Engineer: A protein surface that mixes charges of both signs, exposed backbone and small nonpolar patches is awkward to bind, because polar groups that lose their water need new partners. That is the problem on bovine NFATC1, the transcription factor called nuclear factor of activated T-cells, cytoplasmic 1.

The target sequence is: PSLPALDWQLPSHSGPYELRIEVQPKSHHRAHYETEGSRGAVKASAGGHPSVQLHGYVESEPLTLQLFIGTADDRLLRPHAFYQVHRITGKTVSTASHEAVVCSTKVLEIPLLPENNMRATIDCAGILKLRNSDIELRKGETDIGRKNTRVRLVFRVHIPQPNGRTLSLQVASNPIECSQRSA

The starting antibody Fv is: VH: QVQLQESGPGLVKPSETLSLTCTVSGGSISSYYVHWVRQAPGKGLEWLGVIYYSGSTDYNTPFTSRLTISVDTSKNQFSLKLSSVTAADTAVYYCARGYRYDWSGYFDYWGQGTLVTVSS VL: EIVLTQSPDFQSVTPKEKVTITCRASQSIGSRIHWYQQKPDQSPKLLIKYASQSFSGIPSRFSGSGSGTDFTLTINSLEAEDAATYYCHQSSSLPYTFGQGTKLEIK

This is the structural model for those sequences.
């Protein structure tokens, strides 16, 4: 019934299934504050947008890919305290998405469709930087995290099993530098 | 097991607002999305709209100016309001469960339905 | 908006016969079509999801087939309790739409 917390460490493969990032994001994406105009969706290093695919899934029922912004410099992967995913919509965005909040972390929900071989193009996701006044520090976190400007895109999928259990997979992208200025 | 139960007034006057509640029991509201579907007497099924976990909504085109779907997570309740009703809005109103993330698309559980009559 | 056209609108059938109901979509919807049974004064009940997958607890005499634009619900060896109205439903795009319904009656 309950899904793993976003700071739980999950594998990218289990049994026949593997969640893979087929096209990685660029190493830099200038994030925006909520009061600014959006800086657009994260782009791929070779042009276009990142893409993610679930391998080994042979059922006809669609699944949901979750996306949140995670840490890049911590020993453990966890939701980033200072950046949140931002939903991009509009004429140039072909991928459906919805926003949800899980324990104060914004999560983007994106379809994985069997007719698309369980592959999604991530053209619907930008990165929002939280203002210092808006940051809710978790126990053990310090202001030094405000200088931590590197993130990863973190993807999850939850696969229902015949026995009623859910199998959860997670994969994180290469780091993305989000500083306000070009590297 | 998950159960959905519609409630609300069975009679509404023309030009007023139809207001219904769908109460969910036997499961977490975060496990699925709720759709509203109606059926005029002797007629087929008409999809009205959906509310997602985030509180975002999508409405069928004819209803975008009159329909509001909302959720109260503290009460495990979904609400439907349809303003400026006419006799054409007389129907049995159902709430129906879609799998979380609506990409699955089918409705596996339906409420019992509640008849709303719009009569002057 | 995707229009679903069912055929026939009405059919009077004898028990134990095979019944076939069709649903045609105005554009390709892959396999994202679902079938429901609605008995008088009851809520719809899911029978078949994704064109051909039987939902849990549904008698094996119900089956579905098709892809793209043409879909079929089949009832092998009709039983008296199967008298009902049947609807197809597409979930390929919003707004979701239903066929106009096929009413089956027992002779």
């Amino acid at each position: 019934p309950s899904l793993p917390a976003l700071d739980w460490q999950l594998p990218s493969h289990s049994g026949p299934y593997e969640l893979r990032i087929e096209v990685q994001p660029k190493s830099h994406h200038r994030a925006h504050y909520e009061t600014e105009g959006s800086r657009g969706a994260v782009k791929a290093s070779a042009g276009g947008h990142p893409s993610v695919q679930l391998h080994g899934y042979v059922e006809s029922e669609p699944l949901t890919l979750q996306l949140f912004i995670g840490t890049a410099d911590d020993r453990l992967l966890r939701p980033h305290a200072f950046y949140q995913v931002h939903r991009i919509t509009g004429k140039t965005v072909s991928t459906a998405s919805h926003e949800a909040v899980v324990c104060s972390t914004k999560v983007l929900e994106i379809p994985l469709l069997p007719e698309n071989n369980m592959r999604a193009t991530i053209d619907c996701a930008g990165i929002l930087k939280l203002r210092n006044s808006d940051i809710e520090l978790r126990k053990g976190e310090t202001d030094i995290g405000r200088k931590n400007t590197r993130v990863r895109l973190v993807f999850r999928v939850h696969i229902p099993q015949p026995n009623g259990r859910t199998l959860s997979l997670q994969v994180a992208s290469n780091p993305i530098e989000c500083s306000q200025r070009s590297a | 097991q998950v159960q959905l139960q519609e409630s609300g007034p069975g009679l509404v006057k023309p030009s007023e607002t139809l207001s219904l509640t769908c109460t969910v029991s036997g499961g977490s509201i975060s496990s699925y999305y709720v759709h509203w579907v109606r059926q005029a007497p002797g007629k087929g099924l008409e999809w009205l709209g959906v509310i997602y976990y985030s509180g975002s909504t999508d409405y069928n085109t004819p209803f975008t100016s009159r329909l509001t779907i909302s959720v109260d997570t503290s009460k495990n309740q979904f609400s439907l309001k349809l303003s400026s009703v006419t006799a054409a809005d007389t129907a049995v109103y159902y709430c129906a469960r879609g799998y979380r993330y609506d990409w699955s698309g089918y409705f596996d559980y339906w409420g019992q339905g509640t008849l709303v009559t719009v009569s002057s | 908006e995707i229009v679903l056209t069912q055929s026939p609108d009405f059919q009077s059938v004898t028990p134990k016969e095979k019944v076939t109901i069709t649903c045609r979509a105005s554009q390709s919807i892959g396999s994202r079509i679902h079938w429901y049974q609605q008995k008088p004064d009851q809520s719809p009940k899911l029978l078949i999801k994704y064109a051909s997958q039987s939902f849990s607890g549904i008698p094996s005499r119900f089956s579905g087939s098709g892809s793209g634009t043409d879909f079929t619900l089949t009832i092998n060896s009709l039983e008296a309790e199967d008298a009902a109205t049947y609807y197809c439903h597409q979930s390929s795009s919003l707004p979701y739409t239903f066929g106009q319904g096929t009413k089956l009656e027992i002779k």

Analyst: All structures and binding outcomes here are computed rather than measured. HC and LC mark the binder's heavy and light chains, and numbering runs sequentially along each chain, without an antibody numbering scheme. The starting design has no reliable placement on the target.

Engineer: Would the LC R32S+S91W candidate bind more weakly than the start, or more strongly?

Analyst: Probably neither; the prediction is equally poor. CDR-L1 loses a positive charge and CDR-L3 gains a large aromatic ring, but the binder's position remains too uncertain to assign contacts. The start stays.

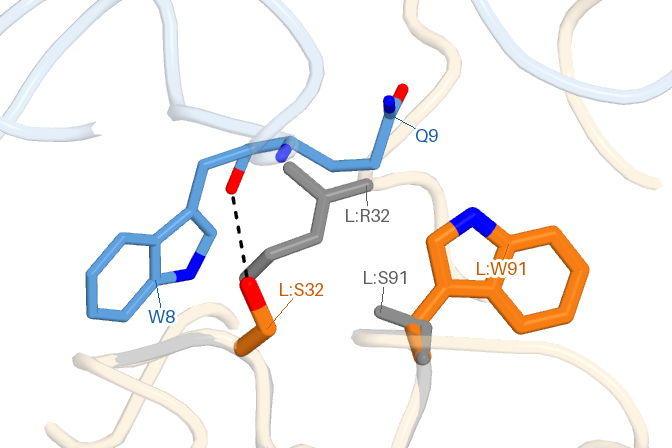
LC R32S+S91W near target Trp8 and Gln9, with the old binder overlaid on the new pose, old side chains gray, new ones orange and target residues blue. These views use one predicted model apiece and draw its polar contacts as dashes; some don't hold up in repeat predictions, and the text doesn't count them.

Engineer: Is the interaction likely to be reinforced by LC R32S+Y50R?

Analyst: No, it is predicted to stay just as poor. In effect, a positive charge moves from CDR-L1 to CDR-L2, and no dependable binding mode appears. The pair is dropped.

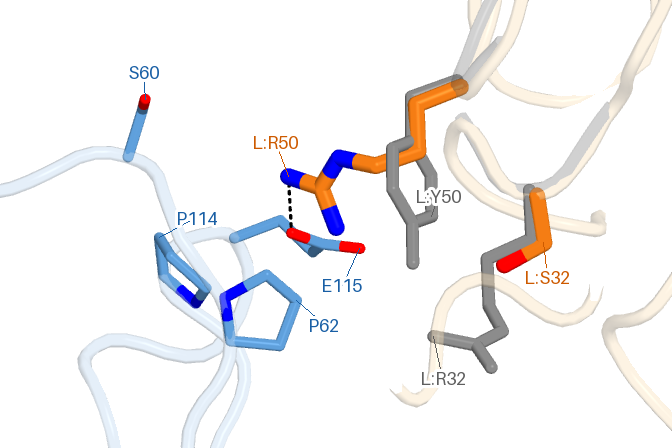
LC R32S+Y50R near target Ser60, Pro62, Pro114 and Glu115, with the old binder overlaid on the new pose.

Engineer: Does LC R32S+Y96R make the binder stickier?

Analyst: No, it is modelled as about equally sticky. Trading a CDR-L3 aromatic for arginine alongside LC Ser32 leaves the placement unresolved, so the start remains.

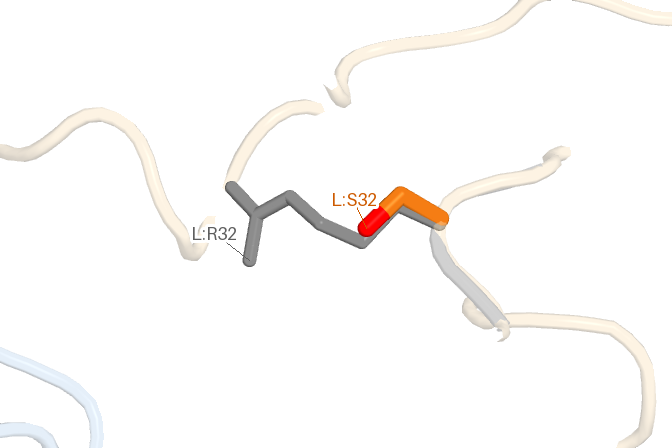
LC R32S, with the old binder overlaid on the new pose and no target residue close enough to draw.

Engineer: Say whether LC R32S+S92Y raises binding.

Analyst: It doesn't; predicted binding is flat. Tyrosine offers CDR-L3 more surface to bury, but there is no trustworthy interface in which to judge it. Neither mutation is kept.

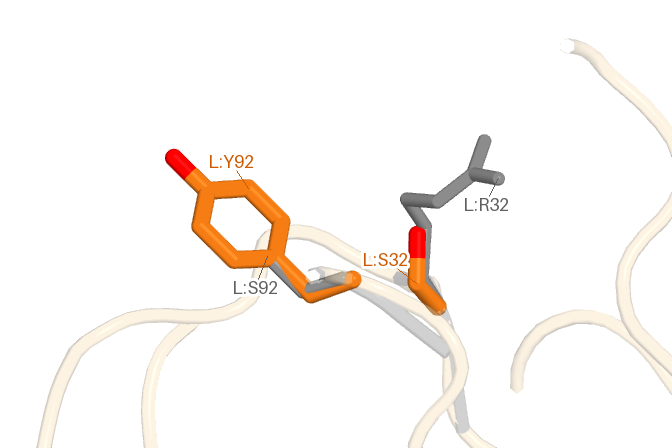
LC R32S+S92Y, with the old binder overlaid on the new pose and no target residue nearby.

Engineer: Explain how LC R32S+S91H changes binding.

Analyst: It leaves predicted binding as poor as before, although this candidate is carried forward as the best design so far. With histidine in CDR-L3 the placement is still uncertain, so no contact shows an advantage.

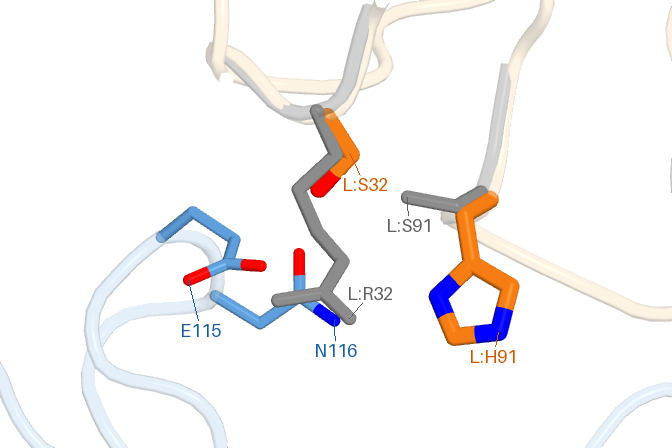
LC R32S+S91H near target Glu115 and Asn116, with the old binder overlaid on the new pose.

Engineer: Would HC Y101S + LC H91S bind more weakly than the best design so far, or more strongly?

Analyst: Probably neither; they are modelled as roughly equal. CDR-H3 and CDR-L3 each give up a ring for serine, with no settled orientation before or after. These mutations are set aside.

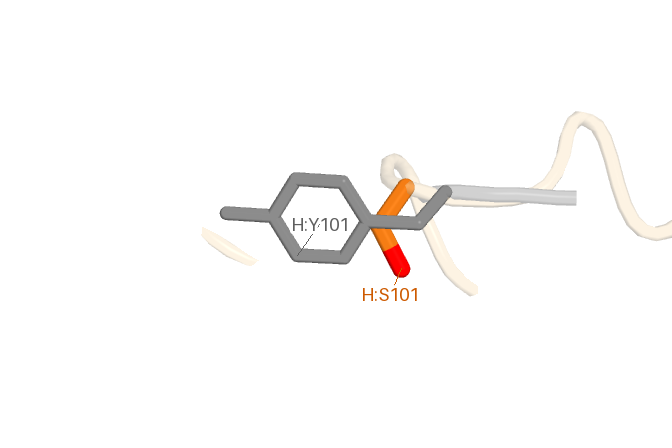
HC Y101S, with no target residue close enough to draw.

Engineer: Is the interaction likely to be reinforced by HC S56D+S104R?

Analyst: Yes, reinforcement is predicted, and both are kept. A defined interface now emerges. In CDR-H2, HC Asp56 rests against target Arg87 and hydrogen-bonds to the backbone of target Glu99, despite that glutamate's like charge nearby. In CDR-H3, HC Arg104 forms a salt bridge with target Glu115, hydrogen-bonds to the backbone of target Ser60 and lies against target Pro62 and Pro114. Each new charge meets an opposite one, which plausibly orients the binder, but this pair alone cannot separate their contributions.

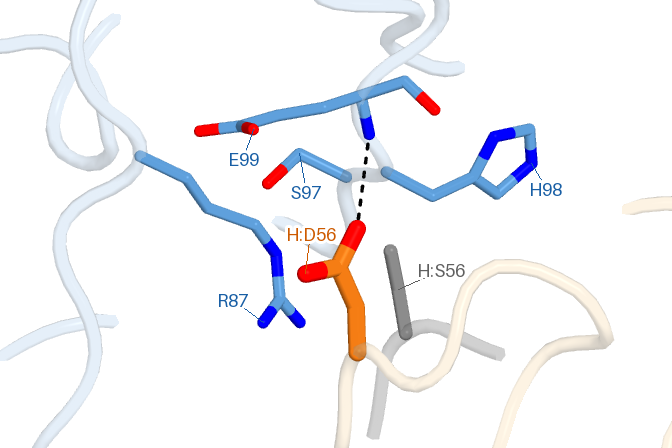
HC S56D with target Arg87, Ser97, His98 and Glu99.

Engineer: Does HC R104S + LC H91S make it stickier?

Analyst: No, it is expected to be about equally sticky, and the pair is not adopted. HC Ser104 loses the arginine's contacts, including the bridge to target Glu115, while LC position 91 has no consistent partner either way. That this costs so little suggests HC Asp56 supplies most of the previous gain.

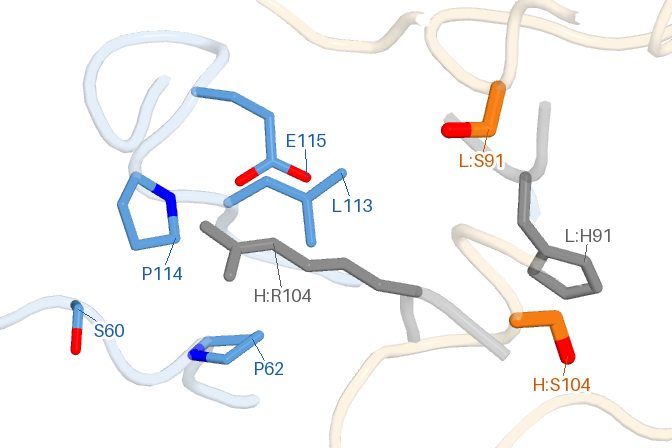
HC R104S + LC H91S with target Ser60, Pro62, Leu113, Pro114 and Glu115.

Engineer: Say whether LC S32N+S92Y raises binding.

Analyst: It does in the prediction, and this becomes the best design so far. The contacts don't explain it. LC Ser32 hydrogen-bonds to target Glu115, whereas LC Asn32 only grazes it, and LC position 92 merely brushes target Asn116 as either serine or tyrosine. The gain belongs to the pair.

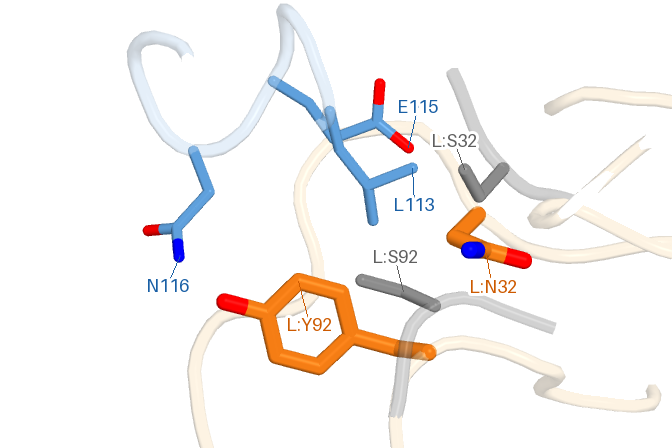
LC S32N+S92Y with target Leu113, Glu115 and Asn116.

Engineer: How does LC Y96W change binding?

Analyst: It erodes predicted binding severely, so tyrosine stays. LC Tyr96 in CDR-L3 only skims target Ala96, yet with tryptophan the binder no longer has a reliable placement. This part of CDR-L3 usually lies near the junction of the two antibody chains, so the larger ring may disturb how the binding loops sit.

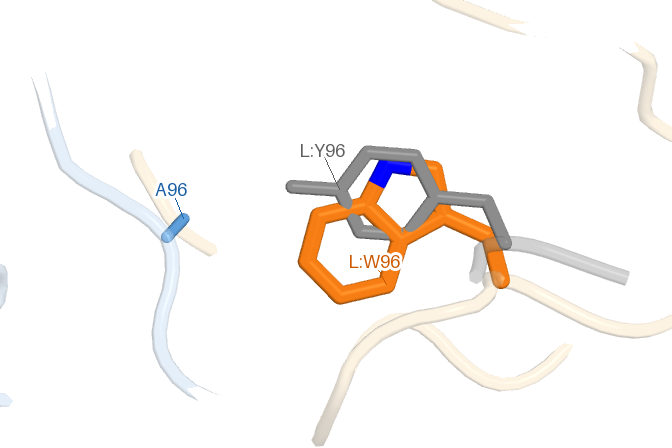
LC Y96W with target Ala96.

Engineer: Would HC S54N+R104K bind more weakly or more strongly?

Analyst: More strongly, the prediction says, and both carry forward. HC Ser54 in CDR-H2 hardly reaches target Glu99, while the longer asparagine hydrogen-bonds to its backbone. A neutral amide may suit this spot because it can bond without adding negative charge beside the glutamate. HC Lys104 gives up the arginine's contacts with target Pro62 and Glu115. Elsewhere, HC Asp56 gains a salt bridge to target Arg87, and target Glu115 gains a hydrogen bond from LC Asn32 and packing from LC Tyr92.

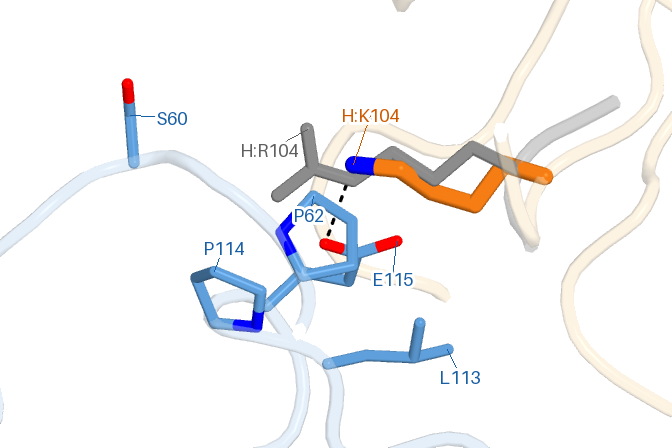
HC R104K with target Ser60, Pro62, Leu113, Pro114 and Glu115.

Engineer: Is the interaction likely to be reinforced by HC N54S + LC H91Y?

Analyst: No, it is predicted to be undermined, and the pair is dropped. HC Ser54 loses the backbone bond to target Glu99, and LC Tyr91 makes only glancing contact with target Leu113. The neighbours shift too: HC Tyr53 loses its packing against target His98 and its hydrogen bond to target Glu109, and HC Trp103 comes away from that glutamate. New packing of HC Tyr101 against target His98 and HC Trp103 against target Ser97 apparently fails to compensate. Either mutation could contribute.

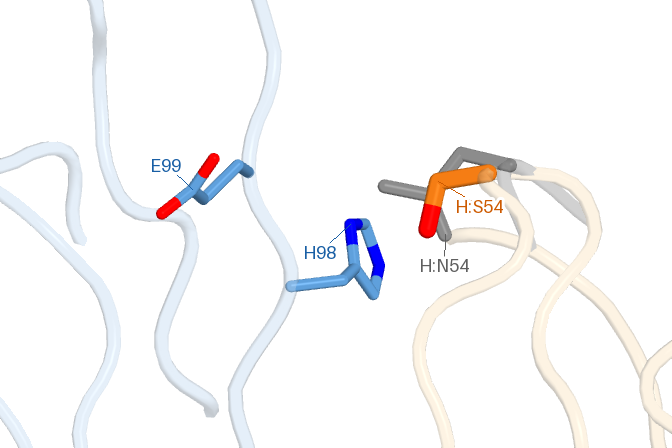
HC N54S with target His98 and Glu99.

Engineer: Does HC K104R + LC H91Y make the binder stickier?

Analyst: No, it is probably less sticky as modelled, so neither is kept. HC Arg104 bridges to target Glu115, bonds to the backbone of target Ser60 and lies against target Pro62 and Leu113. LC Tyr92 also gains contact with that leucine, while LC Tyr91 finds no lasting partner. However, HC Asp56 loses its salt bridge to target Arg87 and its packing against target His98, which may outweigh the additions.

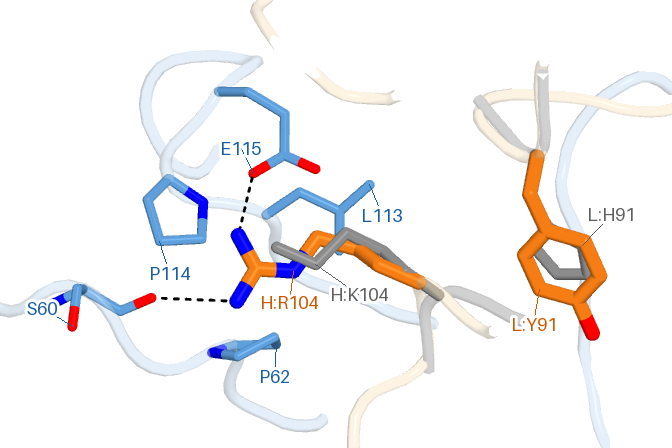
HC K104R + LC H91Y with target Ser60, Pro62, Leu113, Pro114 and Glu115.

Engineer: Say whether LC H91Y alone raises binding.

Analyst: It doesn't; it probably lowers predicted binding, and histidine stays. Neither ring engages the target consistently, but neighbouring LC Tyr92 loses its packing against target Glu115. The extra bulk may shift CDR-L3, which could also account for part of the previous two results.

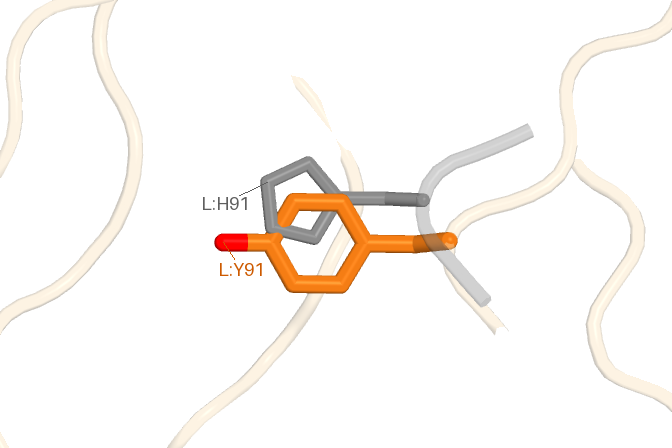
LC H91Y, with no target residue close enough to draw.

Engineer: Explain briefly how HC T57Q+D58S changes binding.

Analyst: It erodes computed binding and is discarded. Beforehand, target Arg87 is held by a backbone hydrogen bond from HC Thr57 and a salt bridge from HC Asp58. Neither replacement in CDR-H2 keeps hold of the target, and the binder sits differently. Losing a carboxylate beside the arginine is a plausible cause, though the glutamine's effect isn't isolated.

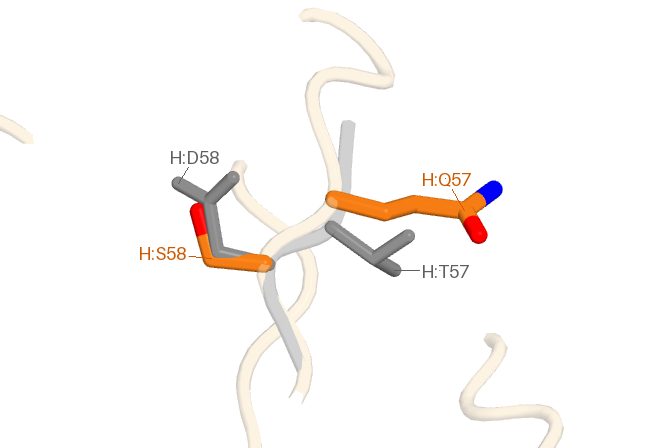
HC T57Q+D58S, with the old binder overlaid on the new pose and no target residue nearby.

Engineer: Would HC K104R alone bind more weakly than the best design so far, or more strongly?

Analyst: Probably neither; predicted binding is roughly equal, and lysine stays. Where lysine has no stable contact, arginine bridges to target Glu115, bonds to the backbone of target Ser60 and meets target Pro62 and Pro114. HC Tyr53 gains a hydrogen bond to target His98, while LC Tyr92 loses its packing against target Glu115. The salt bridge may barely repay the cost of shedding water. This flat result also points to HC Asn54 as the source of the gain from HC S54N+R104K.

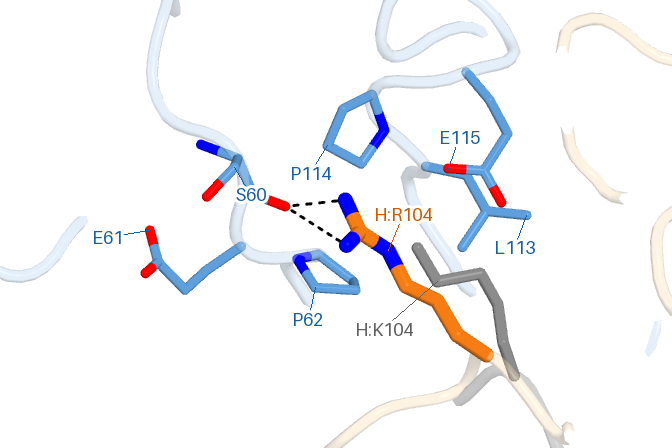
HC K104R with target Ser60, Glu61, Pro62, Leu113, Pro114 and Glu115.

Engineer: Which design is best overall?

Analyst: The one carrying HC S54N+S56D+S104K and LC R32N+S91H+S92Y relative to the start. It is predicted to bind far better than the starting design, with moderate confidence in the modelled interface.

Its sequence is: VH: QVQLQESGPGLVKPSETLSLTCTVSGGSISSYYVHWVRQAPGKGLEWLGVIYYNGDTDYNTPFTSRLTISVDTSKNQFSLKLSSVTAADTAVYYCARGYRYDWKGYFDYWGQGTLVTVSS VL: EIVLTQSPDFQSVTPKEKVTITCRASQSIGSNIHWYQQKPDQSPKLLIKYASQSFSGIPSRFSGSGSGTDFTLTINSLEAEDAATYYCHQHYSLPYTFGQGTKLEIK

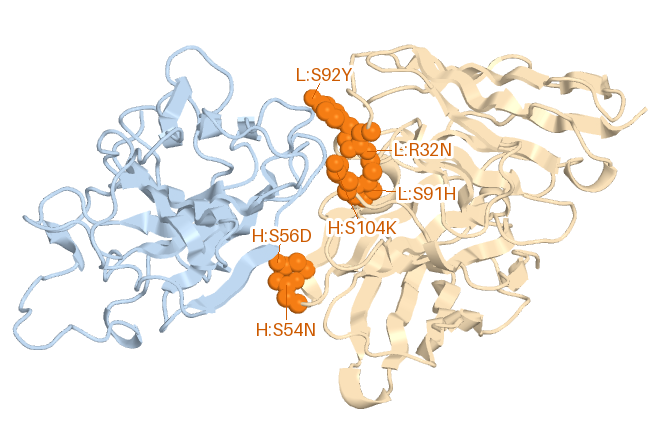
The whole final complex, with the target pale blue, the binder pale orange and side chains that differ from the start as orange spheres.

Engineer: What does this target want from a binder?

Analyst: The predictions favor a polar, acidic CDR-H2. HC Asp56 and Asp58 pair with target Arg87, helped by the backbone of HC Thr57, while HC Asn54 and Asp56 bond to the backbone of target Glu99. Aromatics cover the adjoining strands: HC Tyr52, Tyr53 and Trp103 meet target His98, and the tryptophan also lies across target Pro62 and Glu109 through Pro111 and bonds to target Thr64. No candidate varies those aromatics, so their importance is inferred from contacts alone.

On the light chain, the predictions favor LC Asn32 and Tyr92 together, an amide and an aromatic facing target Glu115 and Asn116, while LC Leu94 pairs backbone to backbone with target Ser94. HC position 104 appears tolerant, and its salt bridge brings no evident benefit. The predictions argue against tryptophan at LC position 96, against replacing HC Thr57 and Asp58 together, and probably against tyrosine at LC position 91.